Reading an antibody interface on a bacterial single-stranded DNA-binding protein

The target is the single-stranded DNA-binding protein from Clostridium: MNKVYLIGRVTRDLELQHYGTSKRSYIQFTLAVNEYNSATKQDSTNFINVVAFDRKAEILSQYITKGHKLSIQGKIRTGSYFDKNNEKKYTVDIILDDFNFIDNKPNVI
The binder is an antibody Fv, given as its starting heavy and light chains: VH: EVKLLESGPGLVAPSESLSITCTISGFSSTSYRVSWIRQPPGKGLEWLGVIYPRGTAWFNSLFKSRLSITRDNSKSQVFLEMDSLQTDDTAMYYCAKIASYGIMDYWGQGTSVTVSS VL: EIVMTQSPKFMSTSIGDRVNITCKATQNIDQFLTWYQQKPGQSPQALIFLASQRYTGVPARFTGSGSGTDFTLTINNVKSEDLADYFCLQNVTIENTFGSGTKLEIK

Modelled complex:
């Protein structure tokens, strides 16, 4: 089983993207997920990378803006790359399966 | 107050190109999306396309070979260009600002375009 | 392509009546439907988003319902200012689709 549930705020506006000549669409975004430690009485923020595809991506790119609170469920995907110093770096992304809006207030000026 | 204003040529000859400018004021950020919609006389609304803050545009597939949507954020302007106009492209052309939940919350008054020889 | 079909195309009603306007999608669009009102000589204005949520400033006599493929805009206690064209819009896909439109006339 590979399942993740998160509630967080979107850190920037989203733009829908293509794969090259593919009809497949996607978005990548970051959720700011707060945690409160009752023992230390302190908050911390985790910045979790999320990838959505196809219909989910098209909806999210149209419906959410920076600061929007979002509930997601998905699965963990790991990866790696070599940086400019040729050092291997590891990545963790959440592949979005589903989402729910938490704030229903429209973004107005 | 947010305002959008379309500015276009009014009359266009068949087979010629259309260029419309949407000027947005009363908003201090350029982090908004803009959509284009047209309405032929006495008919319904027809969605043409959308442009995102960083310039990525998406189009109605019926028109995408003829459409270009671009923006100049320094001037708070969005541009619609359409090629190969025919008489059935005669319509009122609107730009609209898009808010959260995909709501077109502010619309321009529209600019009338007539395609006639 | 998702086609949005509205009915009726035309409706004539009296002040105080209750009016139902329907919008049907050719595919499941969940709750991702917005209703717009266009009064004569004006640009469209938002009424309802997410199928059932009233946009800011919209009177409570406007209500939206439905999900999936079948949606209804209800106008309770119709007033003279409700003379307008009404359009639904799906934006579950990046290529948005307006409904065919409903013209509401007041007797």
């Amino acid at each position: 089983m590979n399942k993740v549930y998160l509630i967080g705020r979107v850190t920037r506006d989203l733009e829908l993207q293509h794969y090259g000549t593919s009809k497949r669409s996607y978005i990548q975004f970051t959720l700011a997920v707060n945690e409160y430690n009752s023992a230390t009485k302190q908050d911390s923020t985790n910045f979790i990378n999320v990838v959505a595809f196809d219909r989910k991506a098209e909806i999210l790119s149209q419906y959410i803006t920076k600061g929007h609170k979002l509930s997601i469920q998905g699965k963990i995907r790991t990866g790696s790359y070599f940086d400019k110093n040729n050092e291997k770096k590891y990545t963790v992304d959440i592949i979005l399966d589903d989402f729910n809006f938490i704030d229903n207030k429209p973004n107005v000026i | 107050e947010v305002k959008l204003l379309e500015s276009g040529p009014g009359l266009v000859a068949p087979s010629e190109s259309l260029s419309i400018t949407c000027t947005i004021s009363g908003f201090s950020s350029t982090s908004y999306r803009v959509s284009w919609i047209r309405q032929p006389p006495g008919k319904g609304l027809e969605w043409l396309g959308v442009i995102y803050p960083r310039g990525t545009a998406w189009f109605n597939s019926l028109f995408k070979s003829r459409l270009s949507i671009t923006r100049d954020n320094s001037k708070s302007q969005v541009f619609l260009e359409m090629d190969s106009l025919q008489t059935d492209d005669t319509a009122m052309y609107y730009c609209a600002k898009i808010a959260s939940y995909g709501i077109m919350d502010y619309w321009g008054q529209g600019t009338s375009v007539t395609v006639s020889s | 392509e998702i086609v949005m079909t509205q009915s009726p195309k035309f409706m004539s009603t009296s002040i105080g009546d209750r009016v139902n306007i329907t919008c049907k999608a050719t595919q499941n669009i969940d709750q991702f439907l917005t209703w717009y009102q266009q009064k004569p000589g004006q640009s469209p204005q938002a009424l309802i988003f997410l199928a059932s949520q009233r946009y800011t400033g919209v009177p409570a006599r406007f209500t939206g319902s439905g999900s999936g493929t079948d949606f209804t805009l209800t106008i309770n206690n119709v007033k003279s200012e409700d003379l307008a064209d009404y359009f639904c819009l799906q934006n579950v896909t990046i290529e948005n689709t307006f409904g065919s439109g409903t013209k509401l006339e007041i007797k």
Every complex here is a computer model and every binding effect is a prediction drawn from those modelled interfaces, not a measurement; residues are numbered sequentially along each chain.

Q: Could you kindly advise me whether W to N at position 58 of the heavy chain, made together with F to I at position 49 of the light chain, weakens or strengthens the predicted grip on the target?

A: It weakens it, by a large predicted margin, so the starting design remains the parent. In the parent, heavy W58, in CDR-H2, lies against the target's L16, Q17 and H18, while light F49, a framework residue, rests on the target's P106. The candidate's model gives no dependable placement for either new side chain. Both replacements remove an aromatic ring, which probably costs contact area, but the pair can't show which loss matters more.

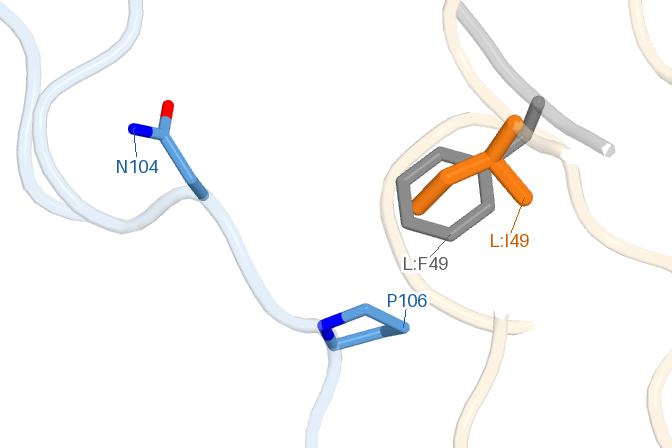
Light-chain F to I at position 49, near the target's N104 and P106, with the old side chain gray, the new one orange and the target's residues blue. Only one of the repeated predictions is pictured each time, with dashes for its possible hydrogen bonds; a bond that most other predictions lack is treated as absent in the text.

Q: Does the variant with heavy Y to Q at position 52 and light F to Y at position 32 represent a predicted improvement in binding to the target?

A: Yes, a plain improvement is predicted, and both replacements carry forward into the new parent. Heavy Y52, in CDR-H2, touches the target's L14, E15 and S61 and hydrogen-bonds to S61. Q52 instead touches E15 and L16, and its side chain hydrogen-bonds to the backbone of L16. Light Y32, in CDR-L1, keeps the old ring's contacts with the target's I59, Y63 and F101 but loses F99. Both new side chains are polar yet still make contact, which may help; the credit can't be divided between them.

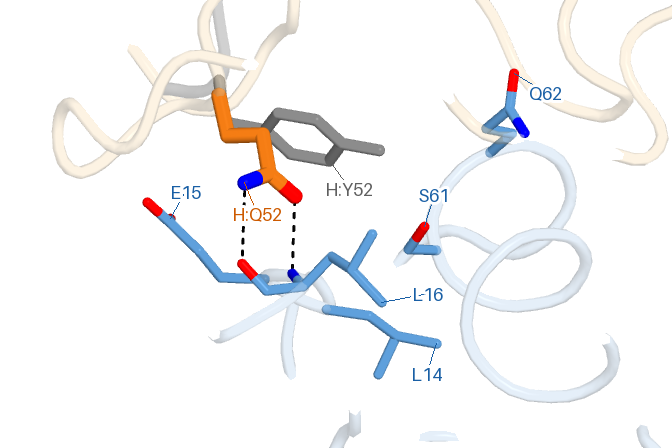
Heavy-chain Y to Q at position 52, with the target's L14, E15, L16, S61 and Q62.

Q: If the variant with heavy Y to F at position 106 and light N to T at position 28 were made, would it be predicted to lose grip on the target?

A: No, its predicted grip stays about the same, and the parent is kept. Heavy position 106, in CDR-H3, has no steady contact with the target before or after. Light position 28, in CDR-L1, holds the target's R55 through its own backbone, and T28 still does. Light Q27 gains a hydrogen bond to R55, with no predicted benefit. A bond made by the backbone probably depends less on which side chain is present.

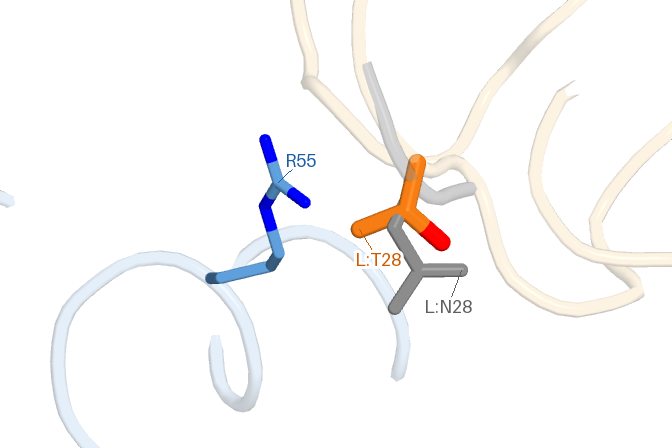
Light-chain N to T at position 28, beside the target's R55.

Q: If heavy T to N at position 56 were adopted, would it be worth keeping for binding purposes?

A: Not especially; predicted binding barely changes, and the parent stays. T56, in CDR-H2, touches the target's E15 and hydrogen-bonds to it through both backbone and side chain. N56 gives those up, and its side chain bonds to the backbone of L16 instead, while heavy P53 moves against E15. One small polar residue replaces another, so the exchange of contacts plausibly evens out.

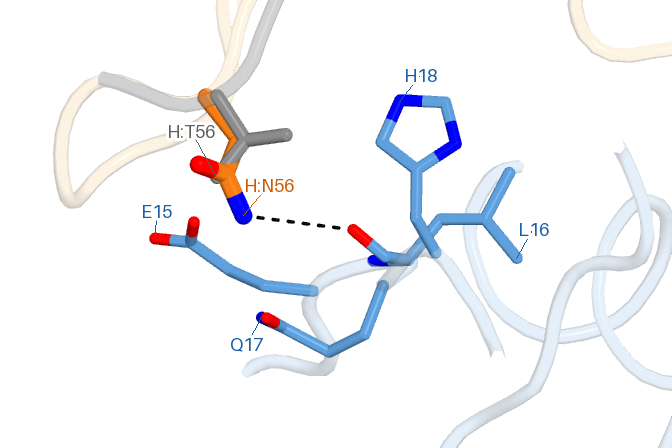
Heavy-chain T to N at position 56, with the target's E15, L16, Q17 and H18.

Q: Can I order heavy Y to M at position 101 without worrying about losing predicted binding?

A: Yes, binding is predicted to improve plainly, and M101 joins the parent. This CDR-H3 residue pairs backbone to backbone with the target's Y63, and that pairing survives. M101 still touches the target's Y63, F101, N104 and P106, but gives up contact with H68 and the side-chain hydrogen bond to the backbone of D103. Heavy W58 gains a hydrogen bond to the backbone of L16. As the only replacement here, it earns the credit; a likely reason is that a greasy side chain suits this largely greasy patch.

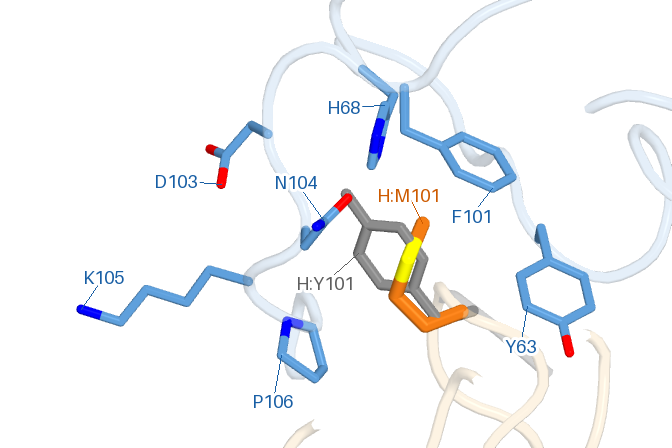
Heavy-chain Y to M at position 101, with the target's Y63, H68, F101, D103, N104, K105 and P106.

Q: With M101 now in the parent, is heavy T to N at position 56 a predicted gain-of-affinity substitution?

A: No, predicted affinity is essentially unchanged, and the parent keeps T56. N56 again swaps the bonds to the target's E15 for one from its side chain to the backbone of L16. This time heavy W58 also loses its own bond to that backbone and its contact with S25. The polar-for-polar exchange still looks roughly neutral, as it did in the earlier parent.

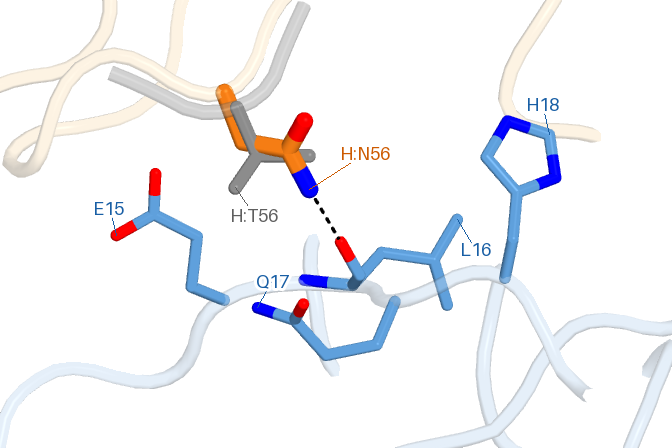
Heavy-chain T to N at position 56 in the later parent, with the target's E15, L16, Q17 and H18.

Q: Could you kindly advise me whether heavy S to R at position 31 weakens or strengthens the predicted grip on the target?

A: Neither; the predicted grip is essentially unchanged, and the parent stays. S31, in CDR-H1, hydrogen-bonds to the target's D13, and R31 forms a salt bridge with it. Opposite charges suit each other, but heavy G55 and T56 lose their hydrogen bonds to E15 in the same model. Those losses may cancel the gain.

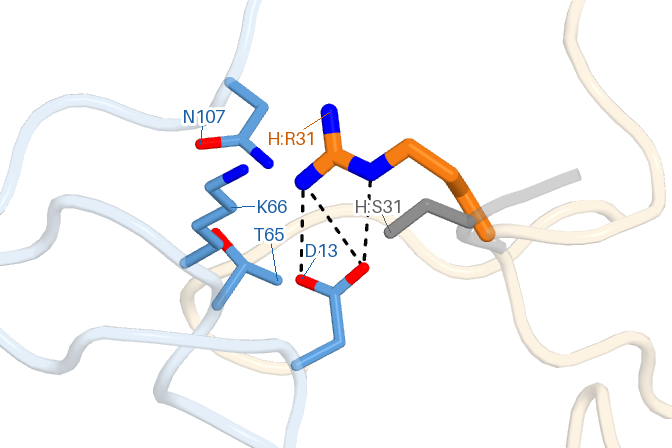
Heavy-chain S to R at position 31, with the target's D13, T65, K66 and N107.

Q: Does the heavy G to S variant at position 55 represent a predicted improvement in binding to the target?

A: No; binding is predicted to be neither better nor worse, so the parent is kept. G55, in CDR-H2, hydrogen-bonds to the target's E15 through its backbone. S55 loses that bond and makes only marginal contact, while heavy T56 draws off E15 and heavy W58 off S25. These losses don't explain why the prediction holds level.

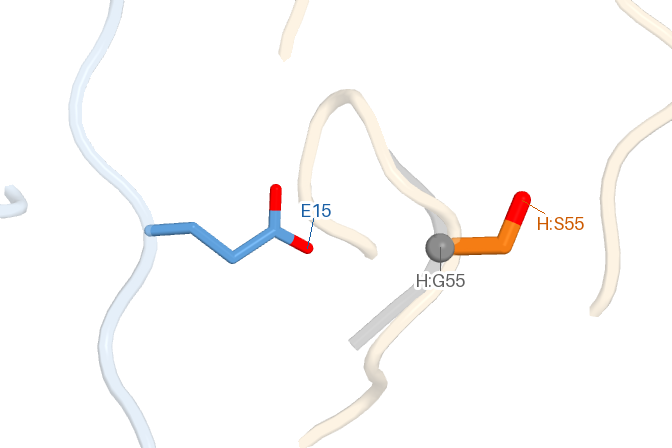
Heavy-chain G to S at position 55, beside the target's E15.

Q: If the variant with heavy R to Y at position 33 and heavy R to I at position 54 were made, would it be predicted to lose grip on the target?

A: Yes, its predicted grip would loosen greatly, and the parent stays. The side chain of R33, in CDR-H1, bonds to the backbone of the target's S61; Y33 reaches the backbones of L14 and S61. R54, in CDR-H2, sits near the like-charged R12, bonds to the backbone of D13 and both touches and bonds to E15. I54 keeps only the touch. The whole binding pose also shifts, and heavy Q52, G55 and T56 lose contacts. Isoleucine's side chain can't hydrogen-bond, which may contribute, but the two replacements aren't separated.

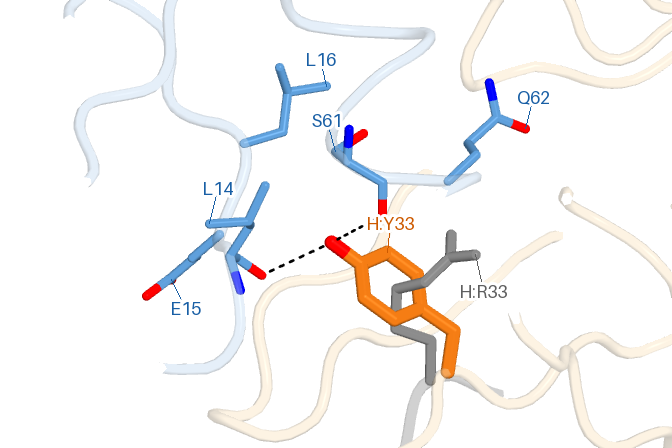
Heavy-chain R to Y at position 33, with the target's L14, E15, L16, S61 and Q62.

Q: If heavy W to F at position 58 and light N to Q at position 91 were adopted, would they be worth keeping for binding purposes?

A: Not especially; predicted binding barely changes, and the parent stays. F58 still lies against the target's L16 and H18 but loses Q17, S25 and the side-chain bond to the backbone of L16. Light Q91, in CDR-L3, keeps its backbone bond to Q62 and its contact with Y63, but not the side-chain bond to Y63. Retaining an aromatic ring at heavy 58 may be what limits the damage.

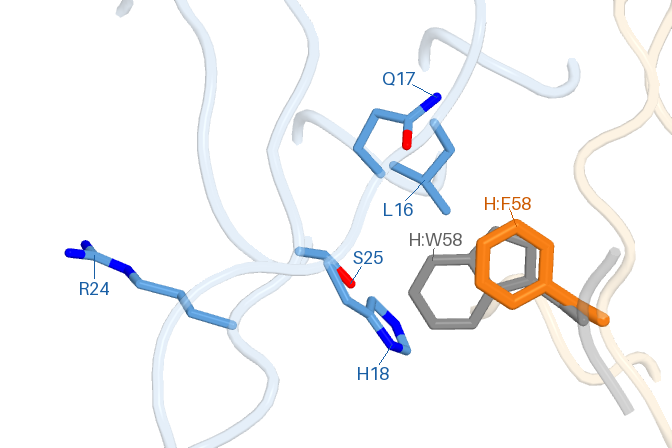
Heavy-chain W to F at position 58, with the target's L16, Q17, H18, R24 and S25.

Q: Can I order heavy R to Q at position 54 with light N to Q at position 28 without worrying about losing predicted binding?

A: Yes, binding is predicted to hold steady, though the parent is kept. Q54 still touches the target's E15 but loses the bonds to D13 and E15, and heavy G55 and T56 lose their backbone bonds to E15 too. Light Q28 keeps its backbone bond to R55. Removing a positive charge close to the target's R12 may offset some of what is lost.

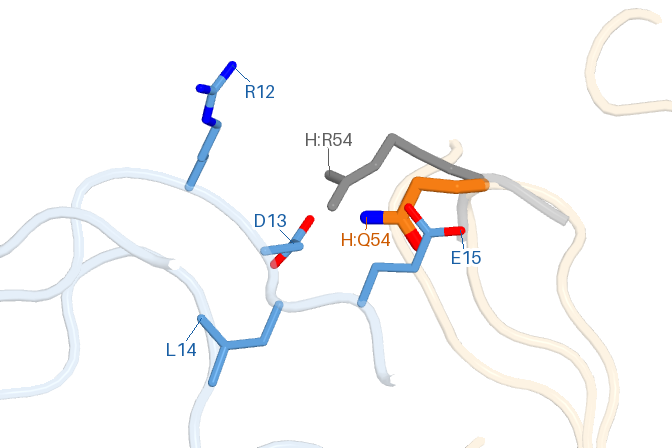
Heavy-chain R to Q at position 54, with the target's R12, D13, L14 and E15.

Q: Is heavy G to L at position 55 a predicted gain-of-affinity substitution?

A: No, predicted affinity is about unchanged, and the parent stays. L55 loses the backbone bond to the target's E15 and offers only a glancing contact in return. A greasy side chain has little to offer a charged residue, yet the contacts don't show why the lost bond costs nothing.

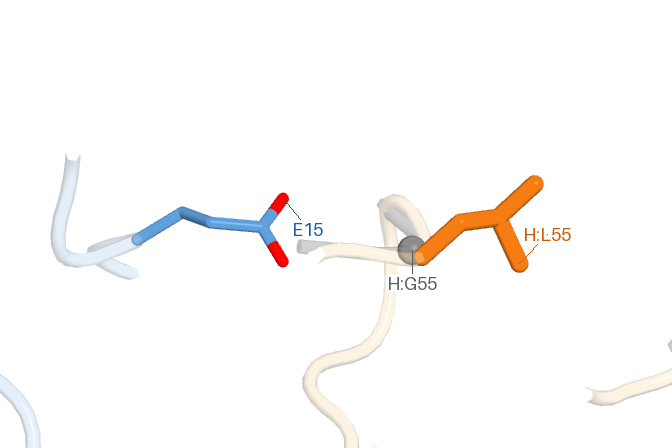
Heavy-chain G to L at position 55, beside the target's E15.

Q: Could you kindly advise me whether heavy G to A at position 55 weakens or strengthens the predicted grip on the target?

A: Neither; the predicted grip is essentially unchanged, and the parent keeps G55. A55 retains the backbone bond to the target's E15. Alanine adds very little bulk, which fits so quiet a result.

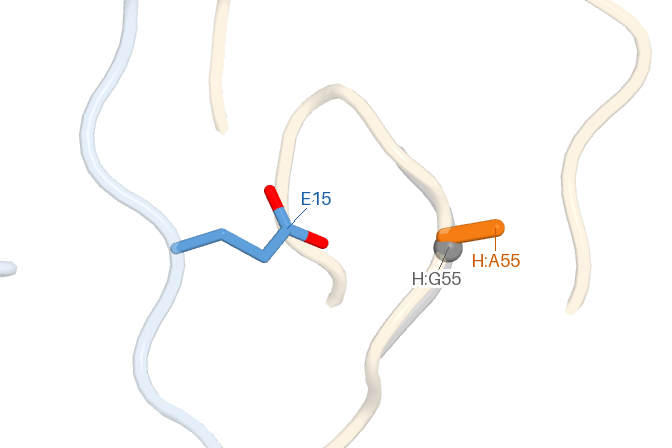
Heavy-chain G to A at position 55, beside the target's E15.

Q: Does the light V to A variant at position 92 represent a predicted improvement in binding to the target?

A: No; binding is predicted to be neither better nor worse, and the parent stays. V92, in CDR-L3, touches the target's R55 and I59; the smaller A92 reaches only R55. Light T93 gains contact with R55, while light D30 loses its salt bridge to it. Why these changes balance isn't clear from the contacts.

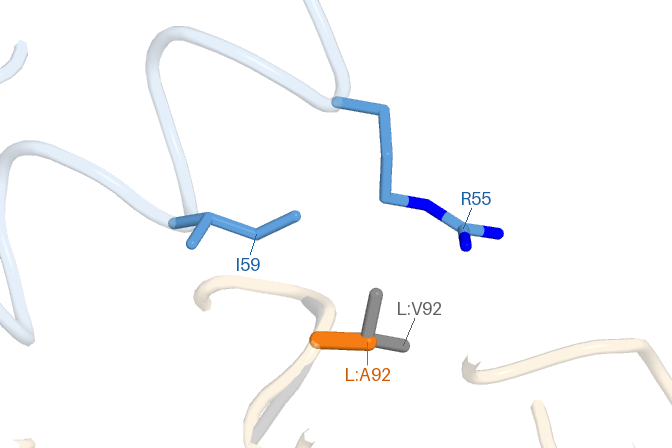
Light-chain V to A at position 92, with the target's R55 and I59.

Q: If the variant with heavy Q to Y at position 52 and light N to Q at position 91 were made, would it be predicted to lose grip on the target?

A: No, its predicted grip stays about the same, and the parent is kept. Y52 touches the target's L14, E15, L16 and S61 and bonds to S61, but gives up Q52's bond to the backbone of L16. Light Q91 again loses its side-chain bond to Y63. Both residues at heavy 52 can combine contact with hydrogen bonding, so either may serve, though the paired replacement could mask a difference.

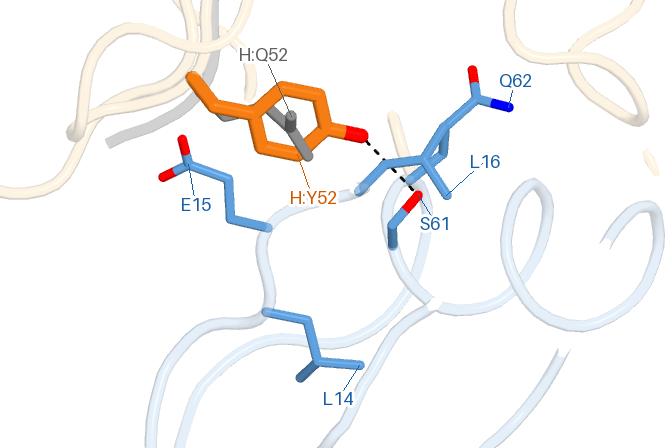
Heavy-chain Q to Y at position 52, with the target's L14, E15, L16, S61 and Q62.

Q: If heavy P to G at position 53 and heavy A to T at position 57 were adopted, would they be worth keeping for binding purposes?

A: Yes, binding is predicted to improve plainly with them, and both enter the parent. In CDR-H2, P53 has only marginal contact with the target's D13 and E15, and A57 with H18. Now the backbone of G53 bonds to E15 and that of T57 to H18, while heavy S100 gains contact with T65. Proline's backbone is the poorer hydrogen-bonding partner, which may explain part of the gain, but the two replacements share the credit.

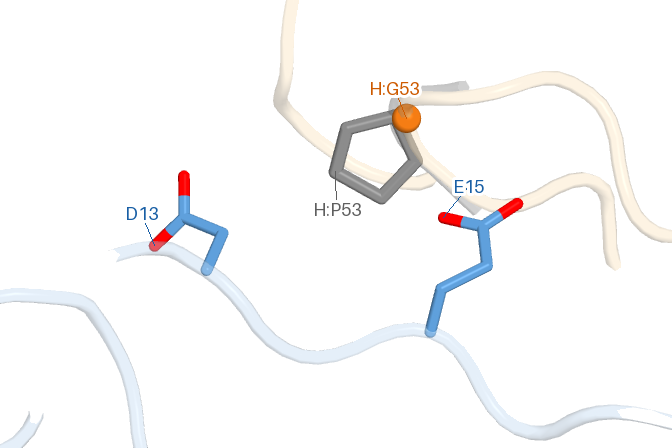
Heavy-chain P to G at position 53, with the target's D13 and E15.

Q: Can I order heavy I to L at position 103 with light N to F at position 96 without worrying about losing predicted binding?

A: No, binding is predicted to drop sharply, and the parent stays. Heavy L103, in CDR-H3, still touches the target's P106. Light N96, in CDR-L3, hydrogen-bonds to the target's Q62; F96 only rests against it. Putting a bulky, greasy ring in place of a polar partner for Q62 is a plausible cause, though the pair leaves this unproven.

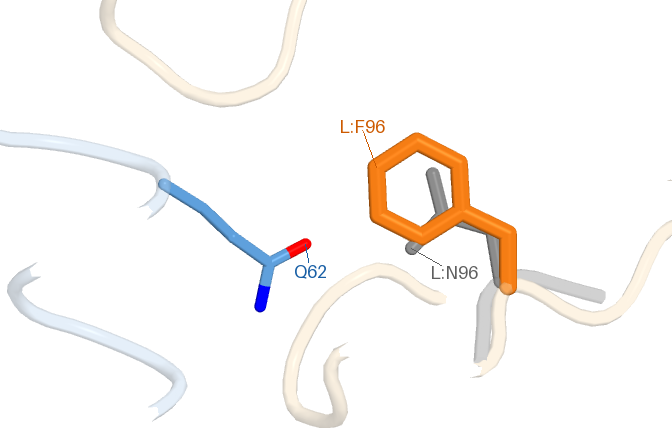
Light-chain N to F at position 96, beside the target's Q62.

Q: Is heavy M to F at position 101, together with light N to Q at position 91, a predicted gain-of-affinity change?

A: No, predicted affinity is about unchanged, and the parent stays. F101 keeps the backbone pairing with the target's Y63 and adds contact with the target's H68, F101 and K105. Light Q91 once more loses its side-chain bond to Y63. Phenylalanine is greasy like methionine, so the two may simply be interchangeable here.

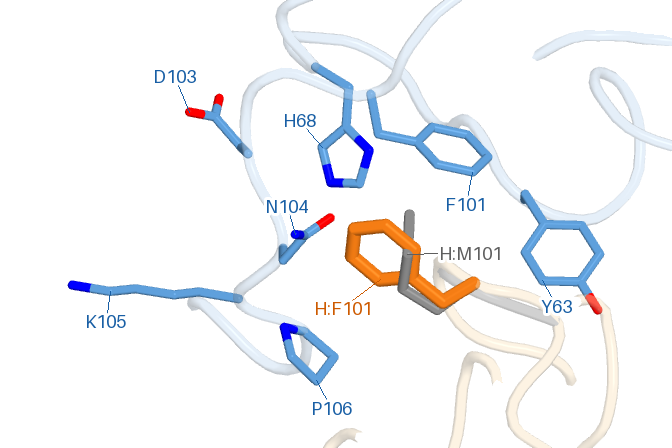
Heavy-chain M to F at position 101, with the target's Y63, H68, F101, D103, N104, K105 and P106.

The overall best is therefore the parent carrying Q52, G53, T57 and M101 in the heavy chain and Y32 in the light chain, predicted to bind far better than the start: VH: EVKLLESGPGLVAPSESLSITCTISGFSSTSYRVSWIRQPPGKGLEWLGVIQGRGTTWFNSLFKSRLSITRDNSKSQVFLEMDSLQTDDTAMYYCAKIASMGIMDYWGQGTSVTVSS VL: EIVMTQSPKFMSTSIGDRVNITCKATQNIDQYLTWYQQKPGQSPQALIFLASQRYTGVPARFTGSGSGTDFTLTINNVKSEDLADYFCLQNVTIENTFGSGTKLEIK

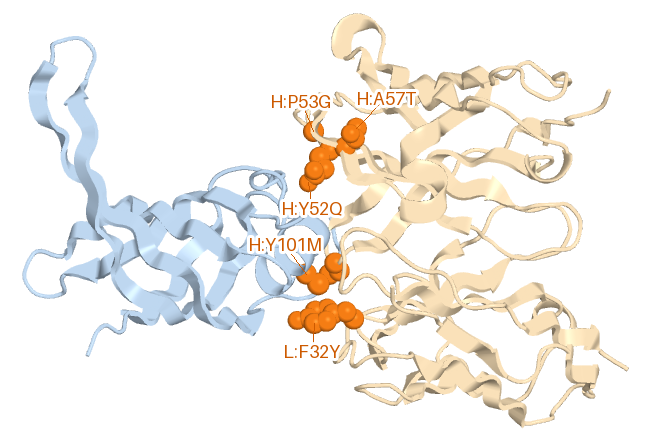
The whole final complex, with the target pale blue, the binder pale orange and the side chains that differ from the start as orange spheres.

What does this target want from a binder? The predictions favor a heavy chain that follows the target's loop from D13 to H18. An aromatic at heavy 58 looks useful against L16 and H18: F is tolerated, while N appears only in a candidate that fails badly alongside a second change. G53 and T57 add backbone bonds to E15 and H18, and are best kept together because they were tested together. Heavy 52 accepts Q or Y, heavy 55 accepts G, A, S or L, and heavy 56 accepts T or N, all with little predicted difference.

At heavy 101, a greasy side chain is favored beside the target's Y63 and P106, with M clearly ahead of Y and F about level with M. In the light chain, an aromatic at 32 meets I59, Y63 and F101, and a polar N at 96 bonds to Q62. Positions 28, 91 and 92 tolerate the modest changes tried.

Some cautions come only from paired replacements: avoid losing the aromatic at light 49, replacing R33 with Y while R54 becomes I, or placing F at light 96 alongside L at heavy 103. R54 itself can become Q without a predicted loss, so its charge doesn't seem essential. Testing each of those pairs one replacement at a time would show which half does the harm.